# Editing a minibinder against N-acetyltransferase GCN5

The target is N-acetyltransferase GCN5 from Pseudomonadota, or possibly one domain of it.

Target sequence: MELKFRETREADIEQLFAVRGRTRENPIPKERLAVMGITPKSTAAAMKAGAICSWVSVHEHQVVGFCSGDLSSGEVLVLAVLPEYEGRGVGRQLLSHVVQDLRTRGQHTRLWLAASPDPRIRAHGFYRTHGWNPTGEWDANGDEILVLGLPQPTAA

Starting binder: MYLVIDGYLVRPMVFKRNGEVVKAYVKIVNIEDPSKAYVFRKRINSDEAEIIHGKEKLRKAIGLFRELLDVLIYSGDEEKIKELVRKIIEELER

A model of the two together, with the target as the first chain:
């Protein structure tokens, strides 16, 4: 299986919305995103203006996963991978690209995200395994706030 | 929670510890020009709002952001939130 990772292009944007609606956990339909002001048009504008960063994973010309971050706040906004592509390192690699962009282009030293507190879902263990730590804080939706600090030098 | 007011996407966020609100953020971004983006934070025991993003001249708007963040932290009054957001947007558009 040949997977390619690259920055999101405007032509990918419709597929991002398709992927977001087809995840195993926490799917969000395009219509609900539109009520929130999140549309293909506003997404394209945000990427062009440098307000968000976004990366895709592509297999056979199809977007199979993506991750986006908010360059203004240091938040990882979404990490979504199609169920058929889970367990192959796609999420890890997408997240690492966005984290790098938030640290460099966004100049953030502390990154954050809100994730389900349910220990039975994949996301719960996934972020913790990749260095994200609970803060003891929660958002209004009951999601847990996790943080990632600056990378620490590894002891030799 | 997202609000769309006067062409801006507004994301007020509250953070809780032990069931109590301990800090709030507000993000305001222009939908047609997302380079116009502003992020402010206030903690429950702080007298000052912190600018997380938004380098431009916000001095006249800082007091409105502080007031908005106080409403988010201490009351959550939705109508007052919307009123303050409209005033902030008017100031940003001057």
């Amino acid at each position: 299986m040949e997977l390619k990772f690259r920055e999101t292009r405007e032509a990918d944007i419709e597929q991002l919305f398709a992927v977001r609606g087809r995840t195993r956990e926490n799917p969000i339909p395009k219509e609900r995103l539109a009520v929130m002001g999140i549309t293909p048009k506003s997404t394209a504008a945000a990427m062009k203006a440098g307000a968000i960063c976004s990366w895709v994973s592509v297999h056979e010309h199809q977007v199979v996963g993506f991750c986006s971050g908010d360059l203004s706040s240091g938040e990882v906004l979404v990490l979504a991978v199609l169920p058929e592509y889970e367990g192959r390192g796609v999420g890890r690699q997408l997240l690492s690209h966005v984290v790098q962009d938030l640290r460099t282009r966004g100049q953030h030293t502390r990154l954050w995200l809100a994730a389900s507190p349910d220990p039975r879902i994949r996301a719960h263990g996934f972020y913790r395994t990749h260095g994200w730590n609970p803060t003891g804080e929660w958002d209004a939706n009951g999601d847990e706030i996790l943080v990632l600090g600056l990378p620490q030098p590894t002891a030799a | 929670m997202y609000l769309v007011i006067d062409g801006y996407l507004v994301r007020p966020m509250v953070f809780k510890r032990n069931g109590e609100v301990v800090k709030a953020y507000v993000k305001i971004v222009n939908i047609e020009d997302p380079s116009k983006a502003y992020v402010f934070r206030k903690r429950i025991n702080s007298d000052e709002a912190e600018i997380i993003h938004g380098k431009e001249k916000l001095r006249k708007a800082i007091g409105l952001f502080r007031e908005l963040l106080d409403v988010l932290i201490y009351s959550g009054d939705e109508e007052k939130i919307k009123e303050l957001v409209r005033k902030i947007i008017e100031e940003l558009e001057r």

Every structure and outcome here comes from computer prediction, with nothing measured in a laboratory.

## Arg11 to Ala, Arg17 to Glu, Lys27 to Arg

In the parent, meaning the best design so far, strand residues Arg11, Arg17 and Lys27 form salt bridges with target Glu75, Glu137 and Asp70, respectively. What follows from editing all three?

Binding is predicted to weaken greatly, and the edits are dropped. The binder cannot be placed reliably, perhaps because it loses positive charges facing an acidic surface.

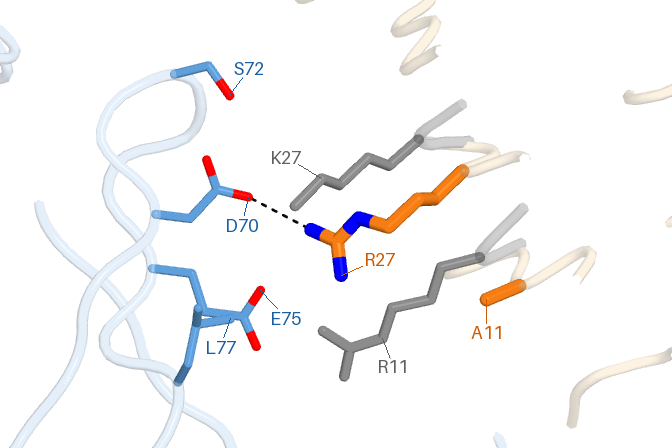
Lys27 to Arg and Arg11 to Ala, with old side chains gray, new ones orange, and target Asp70, Ser72, Glu75 and Leu77 blue. In every panel, a dashed line is a polar contact in that particular model; the text goes by what most predictions agree on, which may be fewer bonds.

## Arg11 to Leu, Arg17 to Ala

Both arginines reach target acids from binder strand 2, and Arg17 also hydrogen-bonds to the target's Thr135 backbone. How do nonpolar replacements fare?

This design is far less likely to bind, by the model. No dependable binding arrangement emerges, plausibly because neither replacement can form those polar bonds.

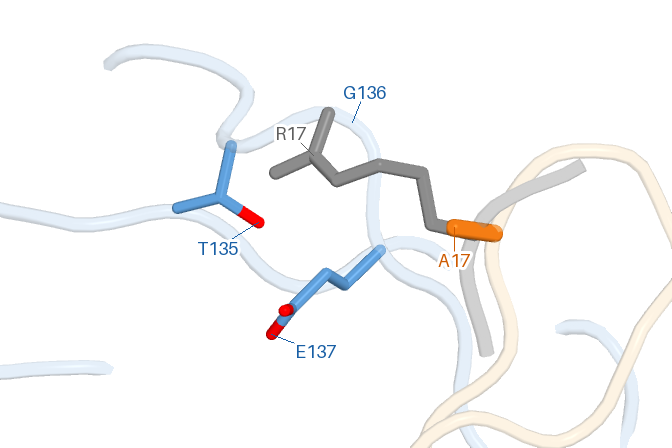
Arg17 to Ala, with target Thr135, Gly136 and Glu137.

## Pro34 to Ile, His53 to Ser

The binder's loop residue Pro34 rests on target Ala45, Ala46 and Ala49, while His53 in strand 5 meets target Ser72. What does replacing them do?

It is expected to hurt badly. Ile34 sits against target Ala49 and Gly50, and Ser53 has no lasting contact. Compact proline may fit the alanine-rich helix better.

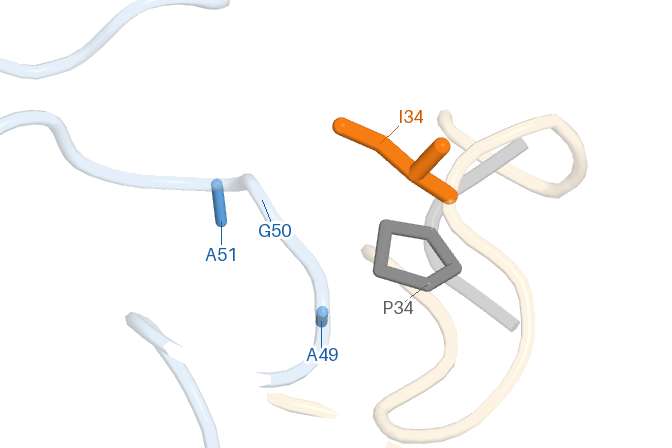
Pro34 to Ile, the parent overlaid on the new pose, with target Ala49, Gly50 and Ala51.

## Lys16 to Tyr, Arg17 to Asn, Val39 to Tyr

Next to Arg17, binder Lys16 pairs its backbone with that of target Trp138. Val39 in strand 4 touches target Ser72 and Ser73. Do these edits help or hurt?

The design is predicted to bind more weakly. Tyr16 adds packing along target Trp138 to Ala140, but Asn17 only grazes target Gly136, Tyr39 keeps just Ser72, and binder His53 loses that serine. The losses probably outweigh the added packing.

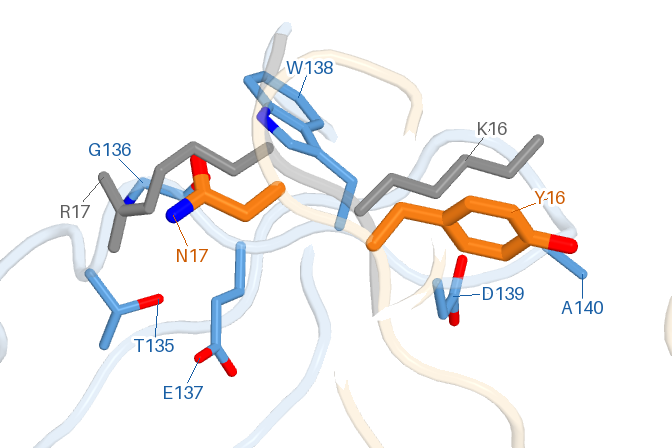
Lys16 to Tyr and Arg17 to Asn, with target Thr135 through Ala140.

## Arg17 to Tyr, Val22 to Lys, Val39 to Ser

Binder Arg17 pairs with target Glu137, which Val22 in strand 3 brushes, and Val39 lies on the target's serine loop. What is the combined effect?

Much weaker binding is predicted. Tyr17 leans on target Gly136, while Lys22 and Ser39 find no stable partners. A new backbone bond from binder Val14 to target Ala140 apparently cannot compensate.

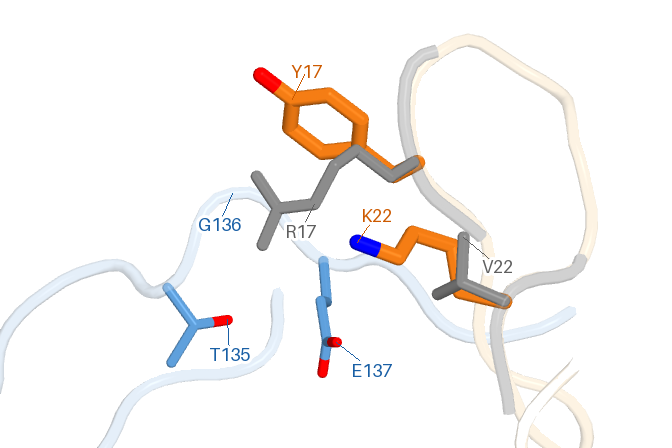
Arg17 to Tyr and Val22 to Lys, with target Thr135, Gly136 and Glu137.

## Tyr2 to Arg, Lys16 to Arg, Glu32 to Ser

In the binder's loops, Tyr2 touches target Met36 and Glu32 pairs with target Lys41. Does changing them along with backbone-bonded Lys16 matter?

The edits are expected to hurt. Arg2 adds a hydrogen bond to target Met36's backbone and Arg16 preserves the backbone pairing, but Ser32 disengages. The missing salt bridge or aromatic ring could be responsible.

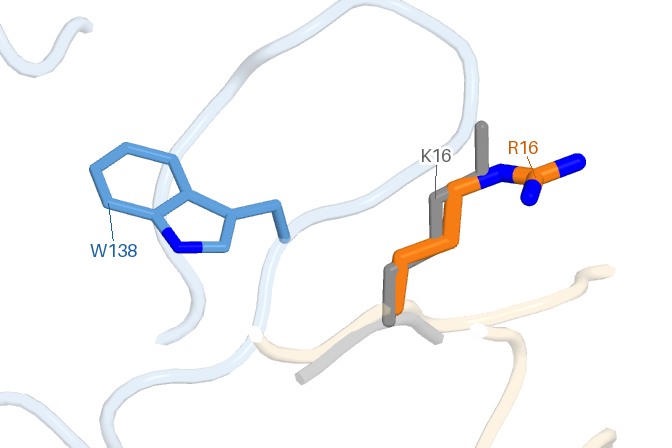
Lys16 to Arg, with target Trp138.

## Pro34 to Phe, Ile52 to Tyr, His53 to Ser

Binder Pro34 covers the target's helical alanines, while His53 contacts target Ser72 and neighbouring Ile52 skims it. How does rearranging the rings turn out?

By the model, binding becomes much less likely. Phe34 meets target Ala49 and Ala51, and Tyr52 takes over Ser72. Binder Tyr25 and Arg43 gain contacts, but Glu32 loses its salt bridge. Poorer coverage of the helix may contribute.

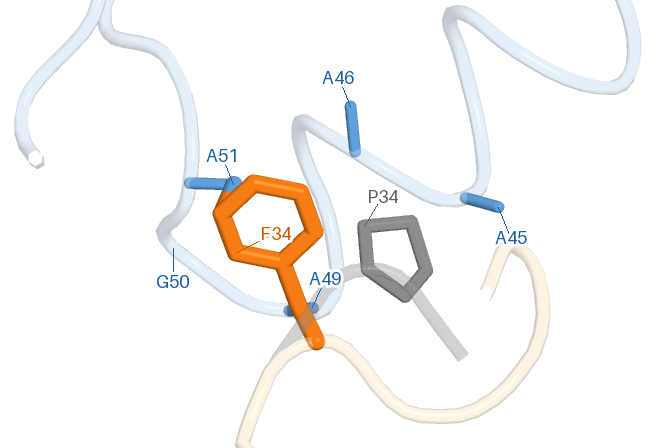
Pro34 to Phe, with target Ala45, Ala46, Ala49 and Ala51.

## Lys16 to Arg, His53 to Glu

Binder Lys16 bonds to target Trp138's backbone, and His53 lies against target Ser72. What happens when one stays positive and the other turns negative?

Predicted binding weakens sharply. Arg16 keeps its bond, Glu53 hardly reaches Ser72, and the binder shifts, gaining some contacts but losing target Met36, Lys41 and Ala45 as partners for Tyr2, Glu32 and Pro34. An acid may be unwelcome near target Asp70.

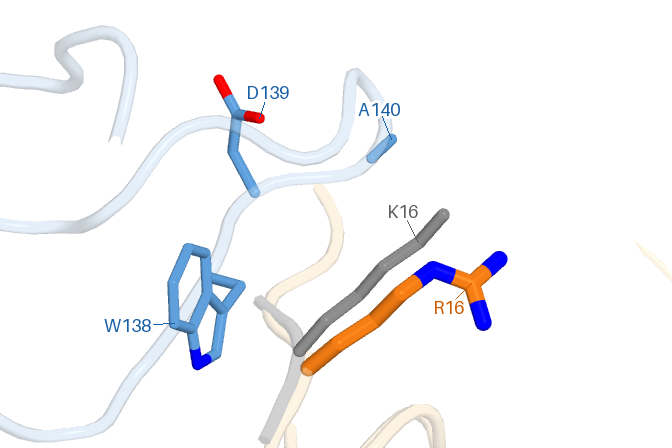
Lys16 to Arg, the parent overlaid on the new pose, with target Trp138, Asp139 and Ala140.

## Phe15 to Lys, Arg17 to Leu, Pro34 to Leu

Phe15 in binder strand 2 nestles against target Trp112 and Ile145. Arg17 holds target Glu137, and Pro34 the target helix. What comes of swapping all three?

The design is predicted to bind far more weakly, with no trustworthy placement. It likely suffers from putting charge on a hydrophobic patch and hydrocarbon beside an acid.

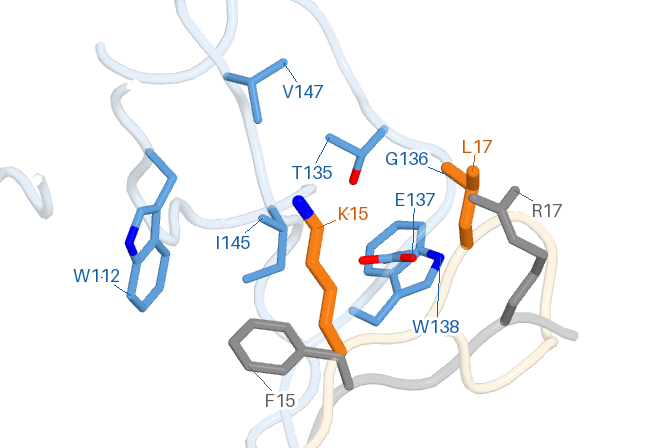
Phe15 to Lys and Arg17 to Leu, overlaid on the parent's pose, with target Trp112, Glu137 and Ile145.

## Tyr2 to Val, Pro34 to Leu

These binder loop residues touch target Met36 and the helical alanines, respectively. How do branched aliphatic side chains compare?

They are predicted to weaken binding. Val2 scarcely reaches Met36, Leu34 moves to target Ala49 and Ala51, and binder Glu32 loses its salt bridge. Shape seems to matter beyond hydrophobicity.

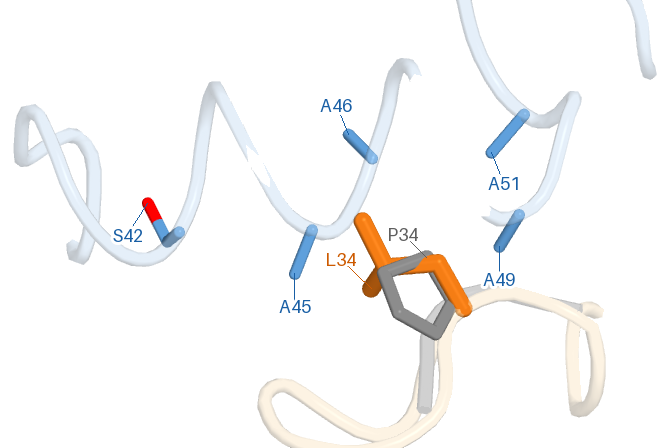
Pro34 to Leu, with target Ala45, Ala46, Ala49 and Ala51.

## Tyr2 to Phe, Val22 to Tyr, Ile52 to Val

Binder Tyr2 rests on target Met36, while Val22 and Ile52 graze target Glu137 and Ser72. Which way does this design go?

It is much less likely to bind, by the model. Tyr22 hydrogen-bonds to Glu137, but Phe2 makes only glancing contacts and Val52 none that persist. Binder Arg17 also loses target Thr135, and His53 loses Ser72, so disturbed neighbours may explain the drop.

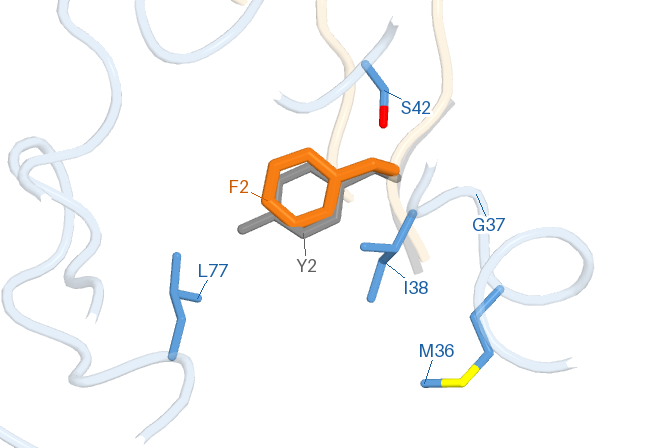
Tyr2 to Phe, the parent overlaid on the new pose, with target Met36, Gly37, Ile38 and Ser42.

## Lys23 to Gln, Pro34 to Asp

Lys23 in binder strand 3 forms a salt bridge with target Glu137, and Pro34 sits on the target's alanines. What do these charge changes bring?

They are expected to hurt. Gln23 offers Glu137 a neutral hydrogen bond, and Asp34 retains only target Ala49. Gains at binder Phe15 and Tyr25 seemingly cannot offset this and the loss of Glu32's salt bridge.

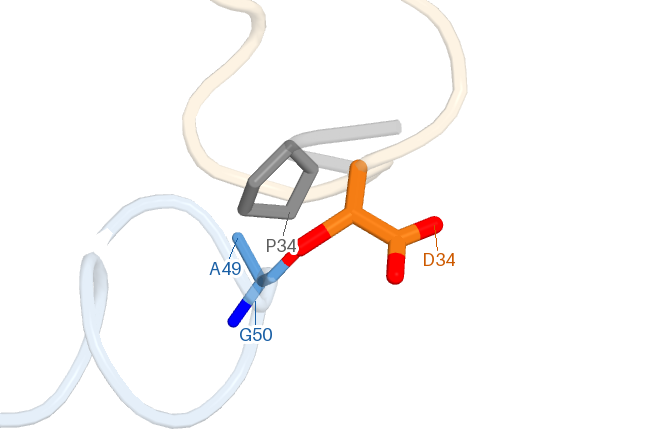
Pro34 to Asp, the parent overlaid on the new pose, with target Ala49 and Gly50.

## Tyr2 to Arg, Lys27 to Arg

Binder Tyr2 contacts target Met36, and Lys27 in strand 3 pairs with target Asp70. What does arginine do in both places?

Weaker binding is predicted, so the starting binder remains the parent. Both contacts survive and Arg27 adds a hydrogen bond to target Ser72, leaving the decline unexplained.

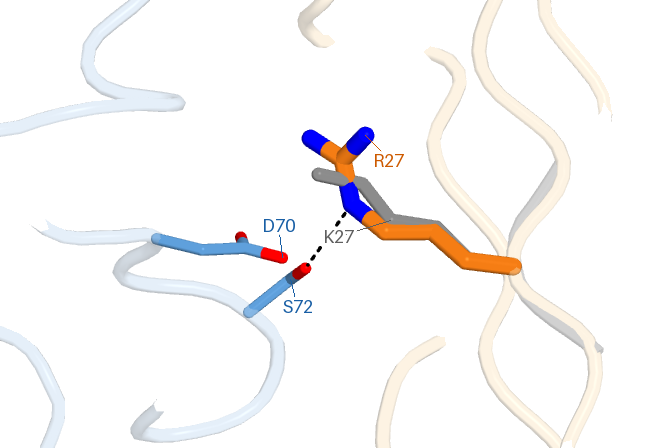
Lys27 to Arg, with target Asp70 and Ser72.

## Leu9 to Gln, Met13 to Arg, Val14 to Thr

Along binder strand 2, Leu9 brushes target Met36 and Gly37, Met13 lies on target Trp112, and Val14 skims target Trp138 to Ala140. How does a more polar strand fare?

It is predicted to strengthen binding, and this design becomes the parent. Gln9 hydrogen-bonds to Met36's backbone, Arg13 keeps Trp112 while bridging target Glu75 and Asp139, and Thr14 remains peripheral. Binder Phe15, Tyr25 and Lys27 gain contacts, though Glu32 loses its salt bridge. Better charge matching is a plausible cause, but no edit is tested alone.

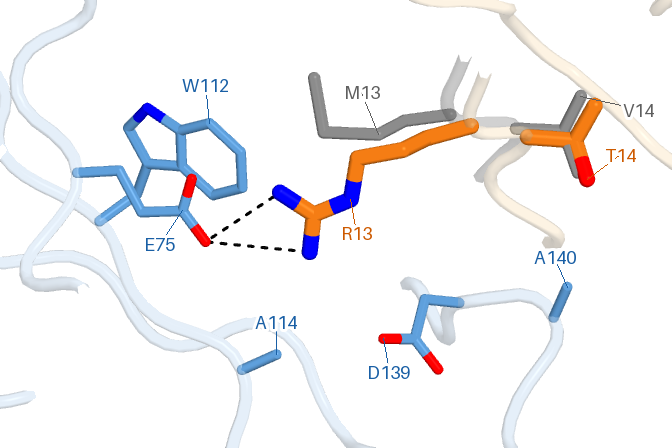
Met13 to Arg and Val14 to Thr, with target Glu75, Trp112, Asp139 and Ala140.

## Gln9 to Ser, Arg17 to Lys

The parent's Gln9 bonds to target Met36, and Arg17 to target Thr135 and Glu137. What changes with shorter side chains of similar character?

The design is predicted to bind more weakly. Ser9 grazes Met36, and Lys17 touches Glu137 without either former bond. Binder Arg11 also loses target Glu75, and Pro34 loses Ala49. Reach and geometry may count alongside charge.

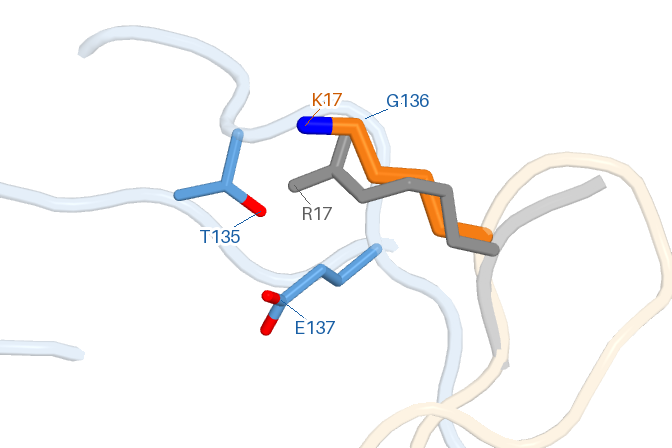
Arg17 to Lys, with target Thr135, Gly136 and Glu137.

## Thr14 to Met, Phe15 to Ala, Lys16 to Tyr

Between lightly engaged Thr14 and backbone-paired Lys16, binder Phe15 contacts target Trp112, Asp139 and Ile145. What if the bulk moves to its neighbours?

This is expected to hurt severely. Ala15 touches only target Glu137, Met14 stays marginal, and Tyr16 lies along target Trp138 to Ala140. That packing probably cannot replace a ring on the hydrophobic patch.

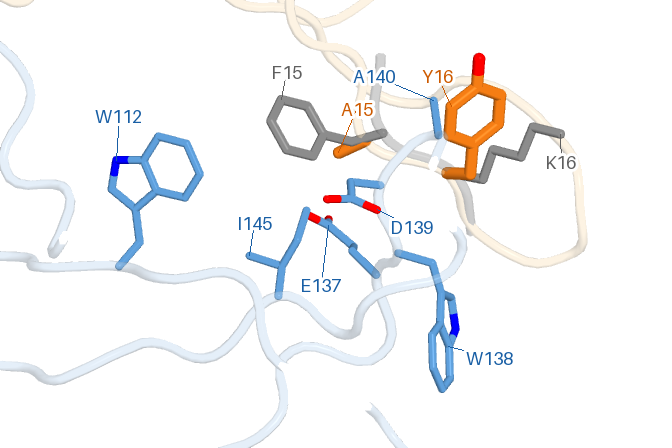
Lys16 to Tyr and Phe15 to Ala, with target Trp112, Glu137 through Ala140, and Ile145.

## Ile44 to Lys, Leu58 to Lys

Neither of these binder loop residues touches the target consistently. Does charging them make a difference?

The design is predicted to bind more tightly, and both edits are kept. Neither lysine makes a lasting target contact, so direct contacts do not explain the gain.

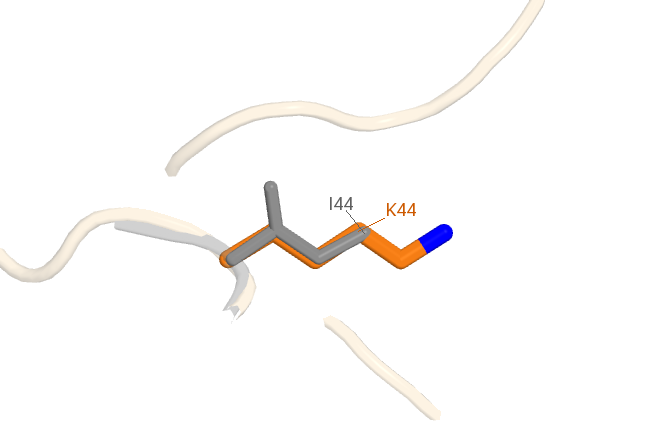
Ile44 to Lys, with no target residue near enough to draw.

## What the predictions favor

The best design carries Leu9 to Gln, Met13 to Arg, Val14 to Thr, Ile44 to Lys and Leu58 to Lys, and is predicted to bind far more tightly than the start.

Final binder: MYLVIDGYQVRPRTFKRNGEVVKAYVKIVNIEDPSKAYVFRKRKNSDEAEIIHGKEKKRKAIGLFRELLDVLIYSGDEEKIKELVRKIIEELER

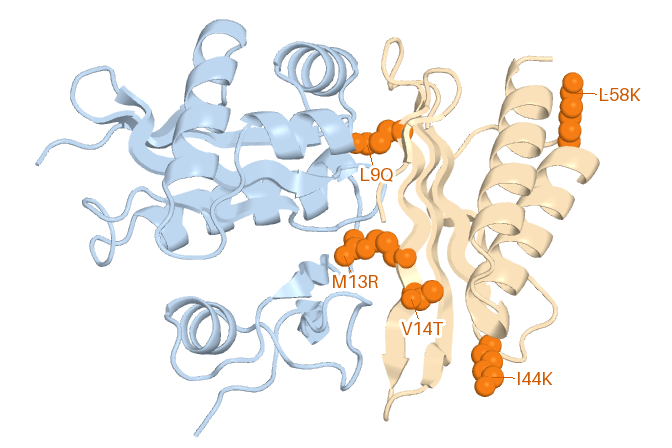
The final complex, with the target pale blue, the binder pale orange and side chains that differ from the start as orange spheres.

The predictions favor an interface built on binder strand 2. Gln9 bonds to target Met36, Arg13 bridges target Glu75 and Asp139, and aromatic Phe15 covers target Trp112 and Ile145. Position 16 supplies backbone pairing with target Trp138, and Arg17 reaches both target Thr135 and Glu137.

Around this strand, they favor lysines at binder positions 23 and 27 for target Glu137 and Asp70, Tyr2 on target Met36, compact Pro34 on the helical alanines, and Tyr25 and His53 at the serine loop. Lysines at 44 and 58 are jointly favored without steady contact.

They disfavor removing positive charges that face target acids, stripping Phe15 of its ring, and replacing Tyr2, Pro34, His53 or Arg17, even with lysine in the last case. Because every design combines edits, each single-position preference remains an inference.